Biochemist: The target is a DUF4145 domain-containing protein from Rhizobium, and its helices pose a mixed problem. A binder has to cover a broad greasy surface while also answering acidic and basic side chains around it. Structures and binding changes alike are computer predictions here, not laboratory measurements.

Target sequence: MAVENQFRLLVERADKFGKAIGVGKELFLGLLEERSDWAFIIQIDALNETAIRETMARLLRVNGVAGDEGDKMERFVNGLSYQGKSSILRLLEAAGAPKDVVEYVEAVRKVRNHYAHDIRNLNKSLMEIIEGHNEKSKLFKSLCYIANYDEADLMETMRQDVGFLRFNLLSQCMVFLLALHQTLGRRGRKPSY

Starting binder, 63 residues: MTKEEKRQKFMKQIYLFRKKRVKELAEENDDDDDEDVDIVEEVLDILYKLFYGGSWEEFLKKL

Folding the sequences together gives this model.
Amino acid sequence: MAVENQFRLLVERADKFGKAIGVGKELFLGLLEERSDWAFIIQIDALNETAIRETMARLLRVNGVAGDEGDKMERFVNGLSYQGKSSILRLLEAAGAPKDVVEYVEAVRKVRNHYAHDIRNLNKSLMEIIEGHNEKSKLFKSLCYIANYDEADLMETMRQDVGFLRFNLLSQCMVFLLALHQTLGRRGRKPSY
Amino acid sequence: MTKEEKRQKFMKQIYLFRKKRVKELAEENDDDDDEDVDIVEEVLDILYKLFYGGSWEEFLKKL
């Protein structure tokens, strides 16, 4: 009962925030209940991309060129690839998104790609994917982004406790969403001269 | 340090680090509507309470 009440409250509070970016509470509920690491990461990655594209669309609308020209510009930006030299992520970074936020988003996509590109990885835990990566320390740090930690102890703790790993990733996802909406939403307001 | 004590230590460290990051983001805004900041702070508090002491595992067993 008390745990179920805290769970319900979390969903209701997160839903108010998620609605601002076009994500319904069913996504947050699904994330909280998701037992599969690959399905969890795929959902987080999809949430990240949706939030970024909605934020960029909002930026264009509030700073924007009205009418047909604004529609064309928005379609052009929405047609950009997610990653790469001329991508939404590079545009997000140029718009002032914090470096830790961009690194987190890129790390999530990298893990998602490991899962998506090799069916043999679907049976692997998130920690197994990270530990098999060439630059595992960099990948882990980008995903978890905390300071002053014993990496070996933290990785072992997350390996032994799926709930702990989920807390870390969900809390980072919420900070990411805030950073996205606070920074880029404000830049989308009337310019200050 | 036991496994549970180590888990609780790291959980608290992550929680406090995330709260600090939210405060940093809020301080960068001059004329901000703080509703989004308040919501994220509440979500972080609830996540911490839910996951602290293994409550997540107990909840999953009920599903």
């Amino acid at each position: 009962m008390a745990v179920e009440n805290q769970f319900r409250l979390l969903v209701e509070r997160a839903d108010k925030f998620g609605k601002a970016i076009g994500v319904g509470k069913e996504l947050f509920l699904g994330l909280l209940e998701e037992r599969s690491d690959w399905a969890f990461i795929i959902q987080i990655d999809a949430l990240n991309e949706t939030a970024i594209r909605e934020t960029m669309a909002r930026l264009l609308r509030v700073n924007g060129v009205a009418g047909d020209e604004g529609d064309k510009m928005e379609r052009f930006v929405n047609g950009l690839s997610y990653q790469g030299k001329s991508s939404i992520l590079r545009l997000l970074e140029a718009a002032g998104a914090p470096k830790d936020v961009v690194e987190y988003v890129e790390a999530v996509r990298k893990v998602r790609n490991h899962y998506a590109h090799d069916i043999r990885n679907l049976n692997k835990s998130l920690m197994e994917i990270i530990e098999g990566h060439n630059e595992k320390s960099k990948l882990f740090k980008s995903l978890c982004y905390i300071a002053n930690y014993d990496e070996a102890d933290l990785m072992e703790t997350m390996r032994q406790d799926v709930g702990f790993l989920r807390f870390n990733l969900l809390s980072q996802c919420m900070v990411f969403l805030l950073a996205l909406h606070q920074t880029l939403g404000r830049r989308g307001r009337k310019p200050s001269y | 340090m036991t496994k549970e004590e180590k888990r609780q230590k790291f959980m608290k460290q992550i929680y406090l680090f995330r709260k600090k990051r939210v405060k940093e983001l809020a301080e960068e805004n001059d004329d901000d509507d703080d509703e989004d900041v308040d919501i994220v702070e509440e979500v972080l508090d609830i996540l911490y309470k839910l996951f602290y002491g293994g409550s997540w595992e107990e909840f999953l067993k009920k599903l």

Structural biologist: On the target, F7, L10, F17, F167, M174 and L178 supply much of the grease, D100, D153 and D161 the negative charge, and R13 and R186 the positive. The binder brings three helices, with an acidic loop between the first two.

Biochemist: Does combining R7I in helix 1, D30E in the loop and L47F in helix 2 improve complementarity at the interface with the target?

Structural biologist: No, predicted binding worsens by a large margin, so the starting design remains the running best. R7 has a salt bridge with target D161, and I7 only touches D161 and T157. An uncharged side chain cannot replace that ion pair, which may explain much of the loss. F47 keeps L47's contacts with L10, F167 and L170 and adds F28 and S171, while residue 30 has no steady contact either way.

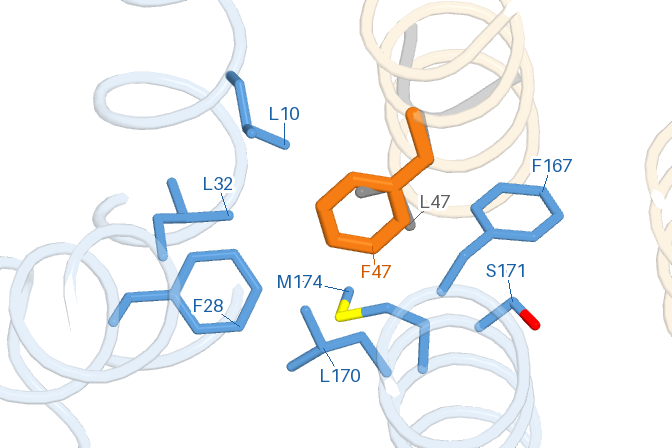
L47F on the binder, with the old side chain gray, the new one orange, and target residues including L10, F28, F167 and L170 blue. Only one of the repeated predictions is pictured each time, with dashes for its possible hydrogen bonds; the description keeps to bonds found in a majority of the models.

Biochemist: Does M11I in helix 1, with D36S in helix 2 and W56L in helix 3, leave the binding affinity of the binder intact?

Structural biologist: Yes, predicted affinity is about the same, and the starting design is kept. I11 still packs against target F164 and F167, as M11 does. S36 keeps the contact with F17 and gains a hydrogen bond to H181. L56 leaves G163 for F7, while nearby L60 gives up R35 for F7. The gains and losses plausibly offset each other.

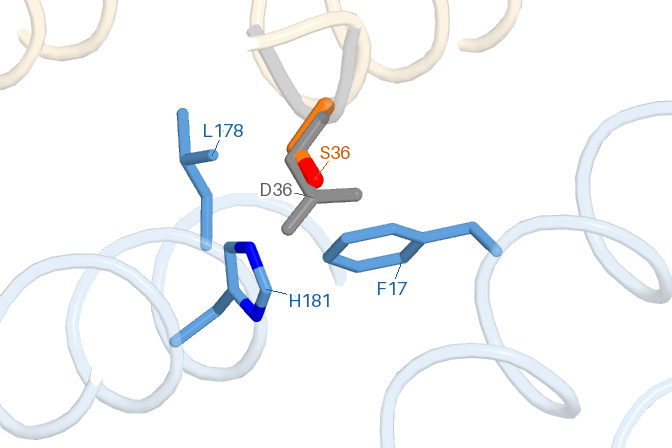
D36S on the binder, with target residues F17, L178 and H181.

Biochemist: I was wondering whether you might tell me if R18K in helix 1, D30F in the loop and F59E in helix 3 make this a weaker binder of the target.

Structural biologist: Not weaker, just equivalent by prediction, so nothing is carried forward. K18 keeps the positive charge and the hydrogen bonds to N168, Q172 and the backbone of C144, though it loses those to S171 and the backbone of Y145. E59 touches only V3, where F59 also covers E4 and F7. F30 finds no steady contact. Preserved polarity at position 18 probably helps the set hold level.

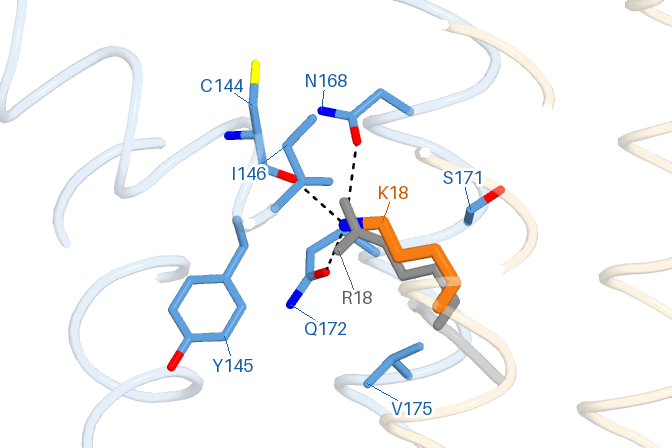
R18K on the binder, with target residues including C144, N168, S171 and Q172.

Biochemist: Kindly let me know what you would expect V22I in helix 1, with D36M and V40E in helix 2, to do to the strength of binding, if anything.

Structural biologist: Probably weaken it, and the starting design stands. E40 still lies against F17, M174 and L178, as V40 does, and gains a hydrogen bond to the backbone of V175. Even so, a charged group among greasy neighbors is a likely cost. I22 keeps V22's contact with L178, and M36 reaches A20 and H181 as well as F17.

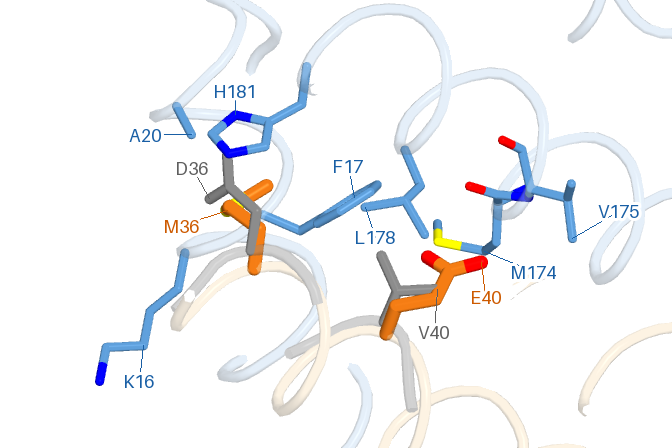
V40E and D36M on the binder, with target residues including F17, M174, V175 and H181.

Biochemist: Does V22E in helix 1, with D31E in the loop and V43A in helix 2, improve complementarity at the interface with the target?

Structural biologist: No, predicted binding is far worse, and the running best is unchanged. In that design V22 meets target L178, V43 meets L10, R13 and M174, and D31 pairs with R186 and R189. The variant has no reliable predicted pose, so its new contacts can't be read. An acid facing L178 is one plausible problem.

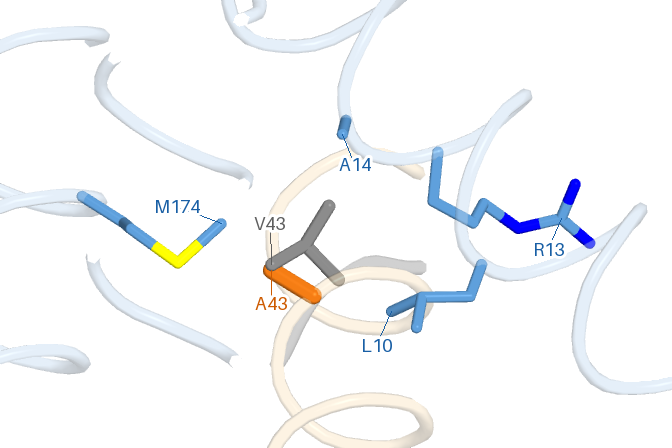
V43A on the binder, with target residues L10, R13, A14 and M174.

Biochemist: Does L25R in helix 1, with L44V and L47K in helix 2, leave the binding affinity of the binder intact?

Structural biologist: No, predicted affinity drops sharply, so these substitutions are dropped. L25 normally covers L178 and A179, L44 lies on S171, and L47 fills in against L10, F167 and L170. Again the model cannot place the variant dependably. Two positive charges replacing greasy side chains probably hurt, but the step can't separate them.

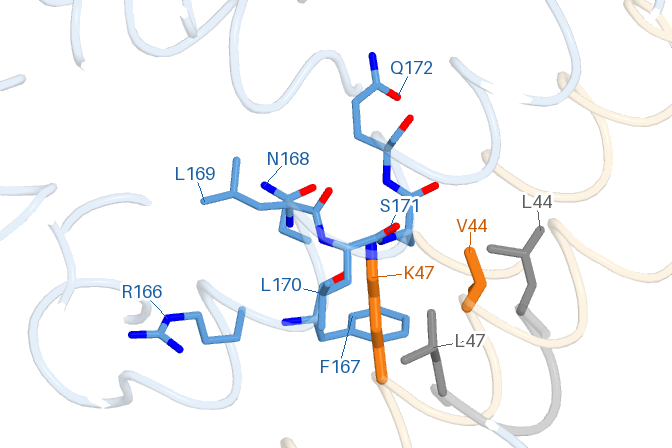
L47K and L44V, with the variant laid onto the earlier design's pose, near target residues including F167, L170 and S171.

Biochemist: I was wondering whether you might tell me if L25Y in helix 1, D32Y in the loop and W56L in helix 3 make this a weaker binder of the target.

Structural biologist: Yes, a much weaker binder by prediction, and the starting design stays in place. Y25 keeps A179 but loses L178, turning to P98, V175 and a hydrogen bond with D100. Y32 gives up D32's salt bridge with R186 and has only a glancing contact with Q182. That lost ion pair may contribute. L56 again swaps G163 for F7.

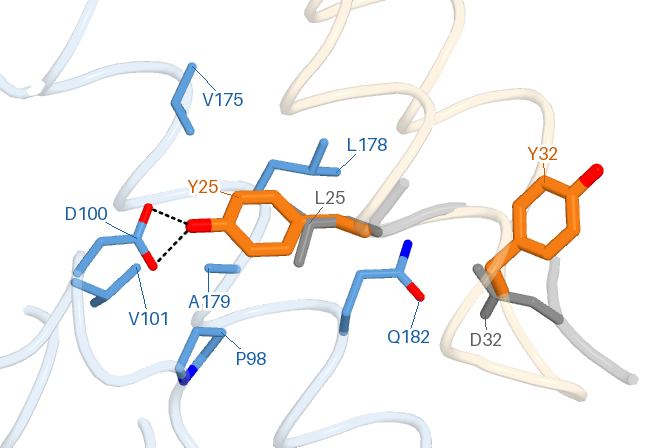
L25Y and D32Y on the binder, with target residues including P98, D100, A179 and Q182.

Biochemist: Kindly let me know what you would expect F10W, Q13P and R21D, all in helix 1, to do to the strength of binding, if anything.

Structural biologist: Probably weaken it greatly, so the running best doesn't move. F10 packs among D153, L154, T157 and F164, Q13 hydrogen-bonds to the backbone of N148, and R21 pairs with D100. No trustworthy pose emerges for the variant. R21D would set like charges against each other at D100, a likely penalty, though W10 and P13 may matter as much.

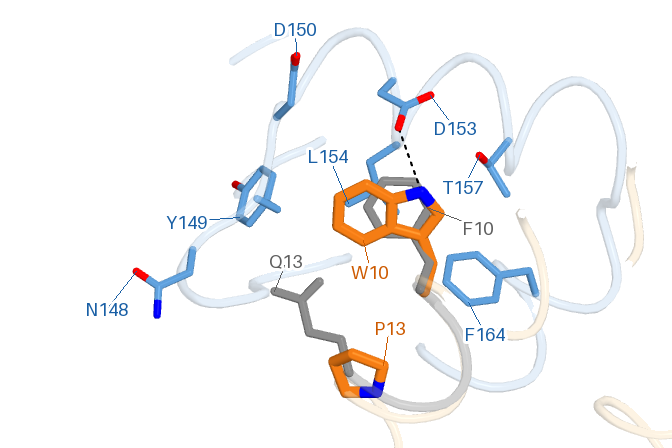
F10W and Q13P on the binder, with target residues including N148, D153, L154 and F164.

Biochemist: Does the set of D31E and D33L in the loop, plus V37A in helix 2, improve complementarity at the interface with the target?

Structural biologist: No, predicted binding is essentially unchanged, and the starting design is retained. E31 loses D31's salt bridges with R186 and R189, L33 gains a contact with Q182, and A37 still reaches L178 as V37 does. The new contact may partly compensate for the lost pairs.

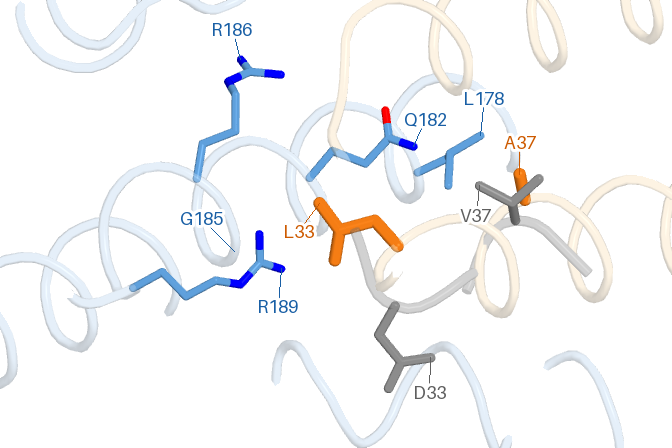
V37A and D33L on the binder, with target residues including L178, Q182 and R186.

Biochemist: Does M11A with E28A in helix 1, and E42D in helix 2, leave the binding affinity of the binder intact?

Structural biologist: No, predicted affinity drops, and the running best remains the starting design. A11 has only faint contact with F164 and F167, probably because it is too small to cover what M11 covers. D42 preserves E42's salt bridge with R13, while E28 has little contact to lose.

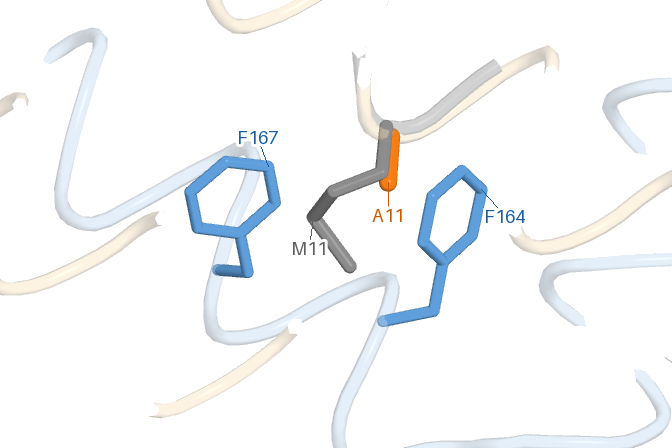
M11A on the binder, with target residues F164 and F167.

Biochemist: I was wondering whether you might tell me if D36S in helix 2, with W56L and K62L in helix 3, makes this a weaker binder of the target.

Structural biologist: Not weaker; stronger, by prediction. All three substitutions are carried forward as the new running best. S36 keeps F17 and adds a hydrogen bond to H181, L56 exchanges G163 for F7, and K62's slight contact with E4 disappears. D36S and W56L came out level alongside M11I, so they don't guarantee a gain, and the contacts don't settle what K62L adds.

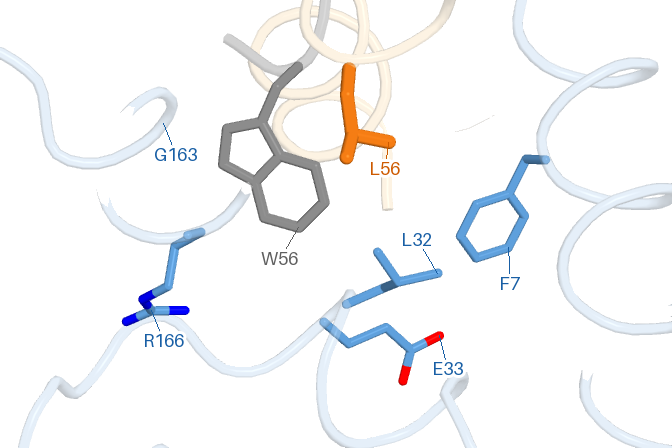
W56L on the binder, with target residues including F7, L32, E33 and G163.

Biochemist: Starting now from S36, L56 and L62, kindly let me know what you would expect N29T in the loop, V40Y in helix 2 and S55L in helix 3 to do to the strength of binding, if anything.

Structural biologist: Probably weaken it severely, so that trio stays without these additions. T29 still touches Q182 but loses N29's hydrogen bond to it. Y40 retains F17 and L178, loses M174, and gains L177, including a hydrogen bond to its backbone. L55 makes only marginal contact with V3 and Q6. The larger, more polar tyrosine may suit this greasy spot poorly.

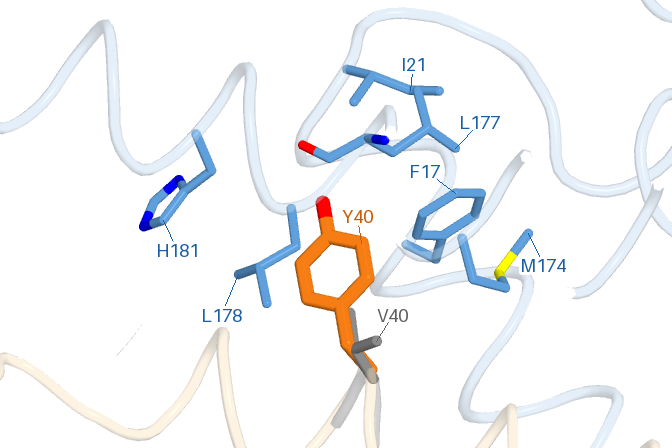
V40Y on the binder, with target residues including F17, M174, L177 and L178.

Biochemist: Does F10L in helix 1, with I46L in helix 2 and L63A at the tail, improve complementarity at the interface with the target?

Structural biologist: Yes, predicted binding improves, and all three substitutions join the running best. L10 on the binder keeps D153, T157 and F164 while giving up L154. L46 keeps target L9 and L10 but not Q6, and A63 drops L63's contact with E33. Smaller L10 may simply fit better, but the contacts don't establish which change helps.

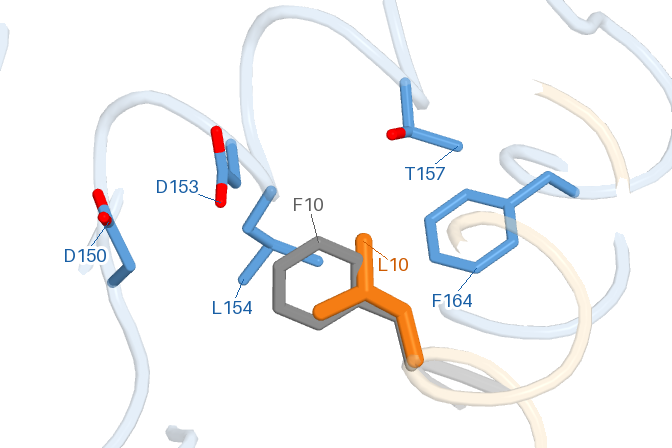
F10L on the binder, with target residues including D153, L154, T157 and F164.

Biochemist: With those changes in place, does adding M11I and L25I in helix 1 and V43I in helix 2 leave the binding affinity of the binder intact?

Structural biologist: No, predicted affinity drops, so the running best keeps M11, L25 and V43. I11 holds F164 but trades F167 for T157. I25 keeps L178 and A179 and adds Q182, and I43 retains all of V43's contacts. All three remain greasy, so the contacts offer no clear reason for the loss.

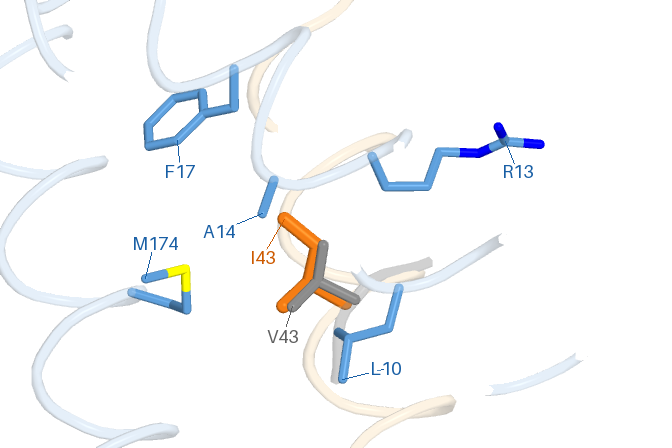
V43I on the binder, with target residues including L10, R13, A14 and M174.

Biochemist: I was wondering whether you might tell me if K6M and R7Q in helix 1, with L56A in helix 3, make this a weaker binder of the target.

Structural biologist: Yes, a far weaker binder by prediction, and none of the three is kept. K6 and R7 form salt bridges with D153 and D161. M6 only grazes T157, and Q7 packs there too, so both ion pairs vanish, a likely major cost. A56 also loses L56's contact with F7.

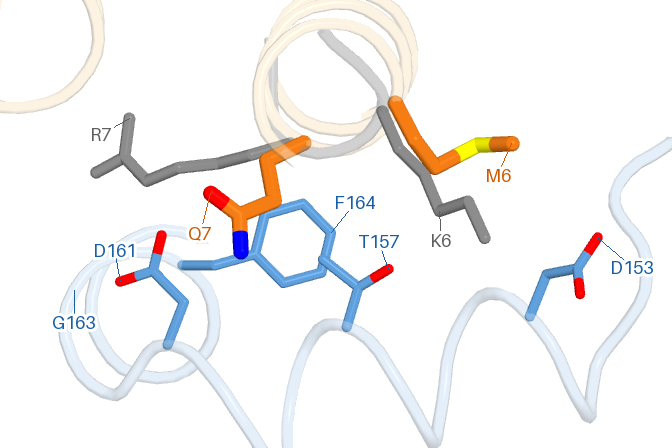
R7Q and K6M on the binder, with target residues including D153, T157 and D161.

Biochemist: Kindly let me know what you would expect M11Y in helix 1, K49S in helix 2 and F59W in helix 3 to do to the strength of binding, if anything.

Structural biologist: Probably weaken it, leaving the running best as it is. Y11 keeps F164 and F167 and gains hydrogen bonds to D161 and the backbone of F164. S49 loses K49's contact with Q6. W59 holds F7 and gains L32, but gives up V3 and E4. The bulkier tryptophan may fit less well, though the step doesn't isolate it.

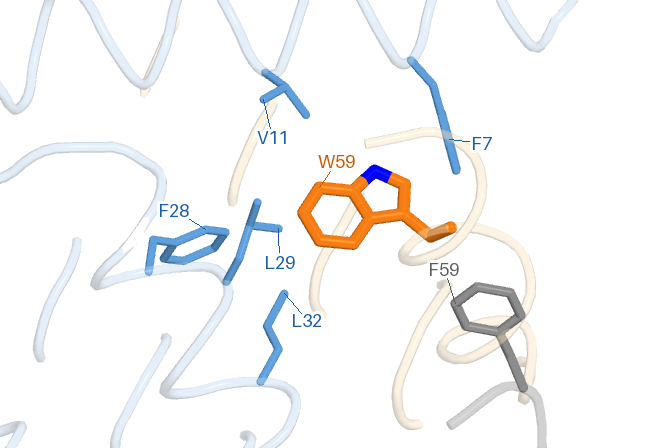
F59W, with the old binder laid onto the new pose, near target residues including F7, F28 and L32.

Biochemist: Does E35Q with L47N in helix 2, and F59Y in helix 3, improve complementarity at the interface with the target?

Structural biologist: No, predicted binding is far worse, so the running best holds. N47 keeps F167 and hydrogen-bonds to its backbone, but loses L10, L170 and S171. A polar amide is probably a poor substitute for leucine there. Q35 also gives up E35's salt bridge with K16, and Y59 keeps V3 and F7 but not E4.

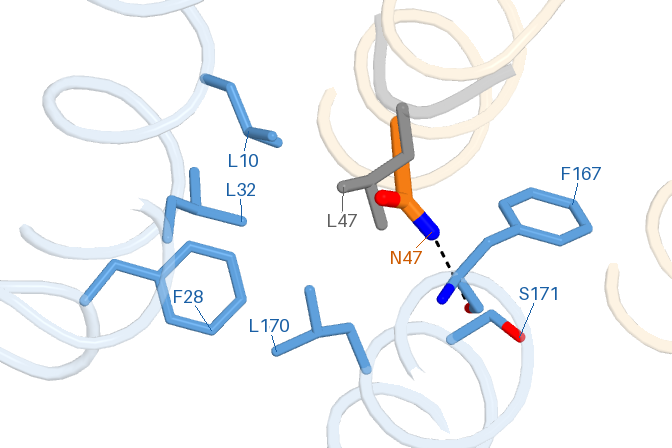
L47N on the binder, with target residues including L10, F167, L170 and S171.

Biochemist: Does L44I with L47N and K49V, all in helix 2, leave the binding affinity of the binder intact?

Structural biologist: No, predicted affinity falls steeply, and the running best is unchanged. N47 again hydrogen-bonds to the backbone of F167 and this time keeps L170, but still loses L10 and S171. The same loss of greasy contact is a plausible cause. I44 has only weak contact with S171, M174 and V175, and V49 barely reaches Q6.

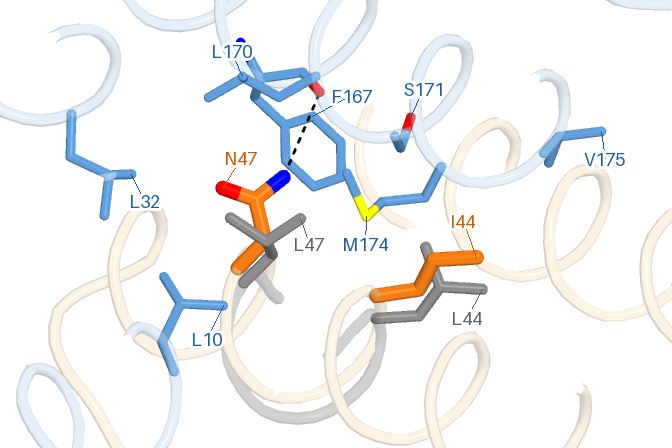
L47N and L44I on the binder, with target residues including L10, F167, L170 and S171.

Biochemist: Which design stands at the end?

Structural biologist: The one carrying F10L, D36S, I46L, W56L, K62L and L63A, which is predicted to bind better than the start.

Final binder: MTKEEKRQKLMKQIYLFRKKRVKELAEENDDDDDESVDIVEEVLDLLYKLFYGGSLEEFLKLA

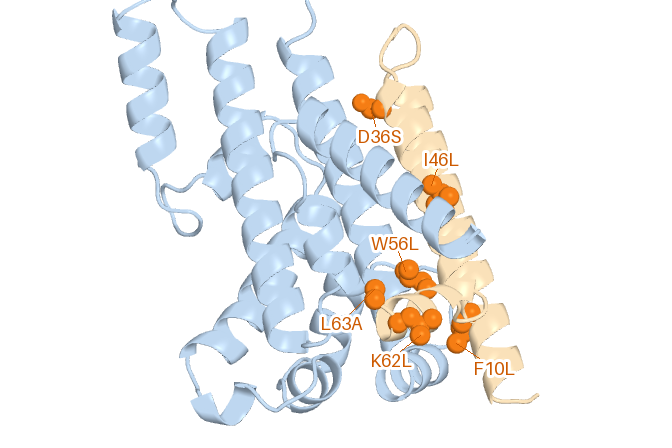
The whole final complex, with the target pale blue, the binder pale orange, and the side chains that differ from the start shown as orange spheres.

Biochemist: So what does this target want from a binder?

Structural biologist: The predictions favor a greasy core flanked by matched charges. L47 should stay leucine: F, K and N all appear in much weaker sets, and N does so with two different groups of partners. V22, L25, V40 and V43 also favor their original aliphatic side chains beside L10, F17, M174 and L178. Charge or extra bulk there accompanies losses, though always with other substitutions.

Biochemist: And around that core?

Structural biologist: Keep K6 and R7 positive, facing D153 and D161; both sets that neutralize R7 fall far behind. R18 can apparently become lysine. M11 favors a medium-sized greasy side chain: A and Y sit in weaker sets, while I gives mixed results. Leucine at 10 and 56 and serine at 36 belong to the best design, but their separate contributions are unresolved.

Biochemist: Where is there freedom, and what should be avoided?

Structural biologist: V37A, D31E and D33L are tolerated together, and F59E is tolerated in the starting design, although W and Y at 59 appear in weaker sets. Avoid breaking ion pairs at the acidic patch or putting polar groups into the greasy core. A new hydrogen bond is no guarantee either: several weaker variants gain one. Whether any of these designs really binds remains unknown.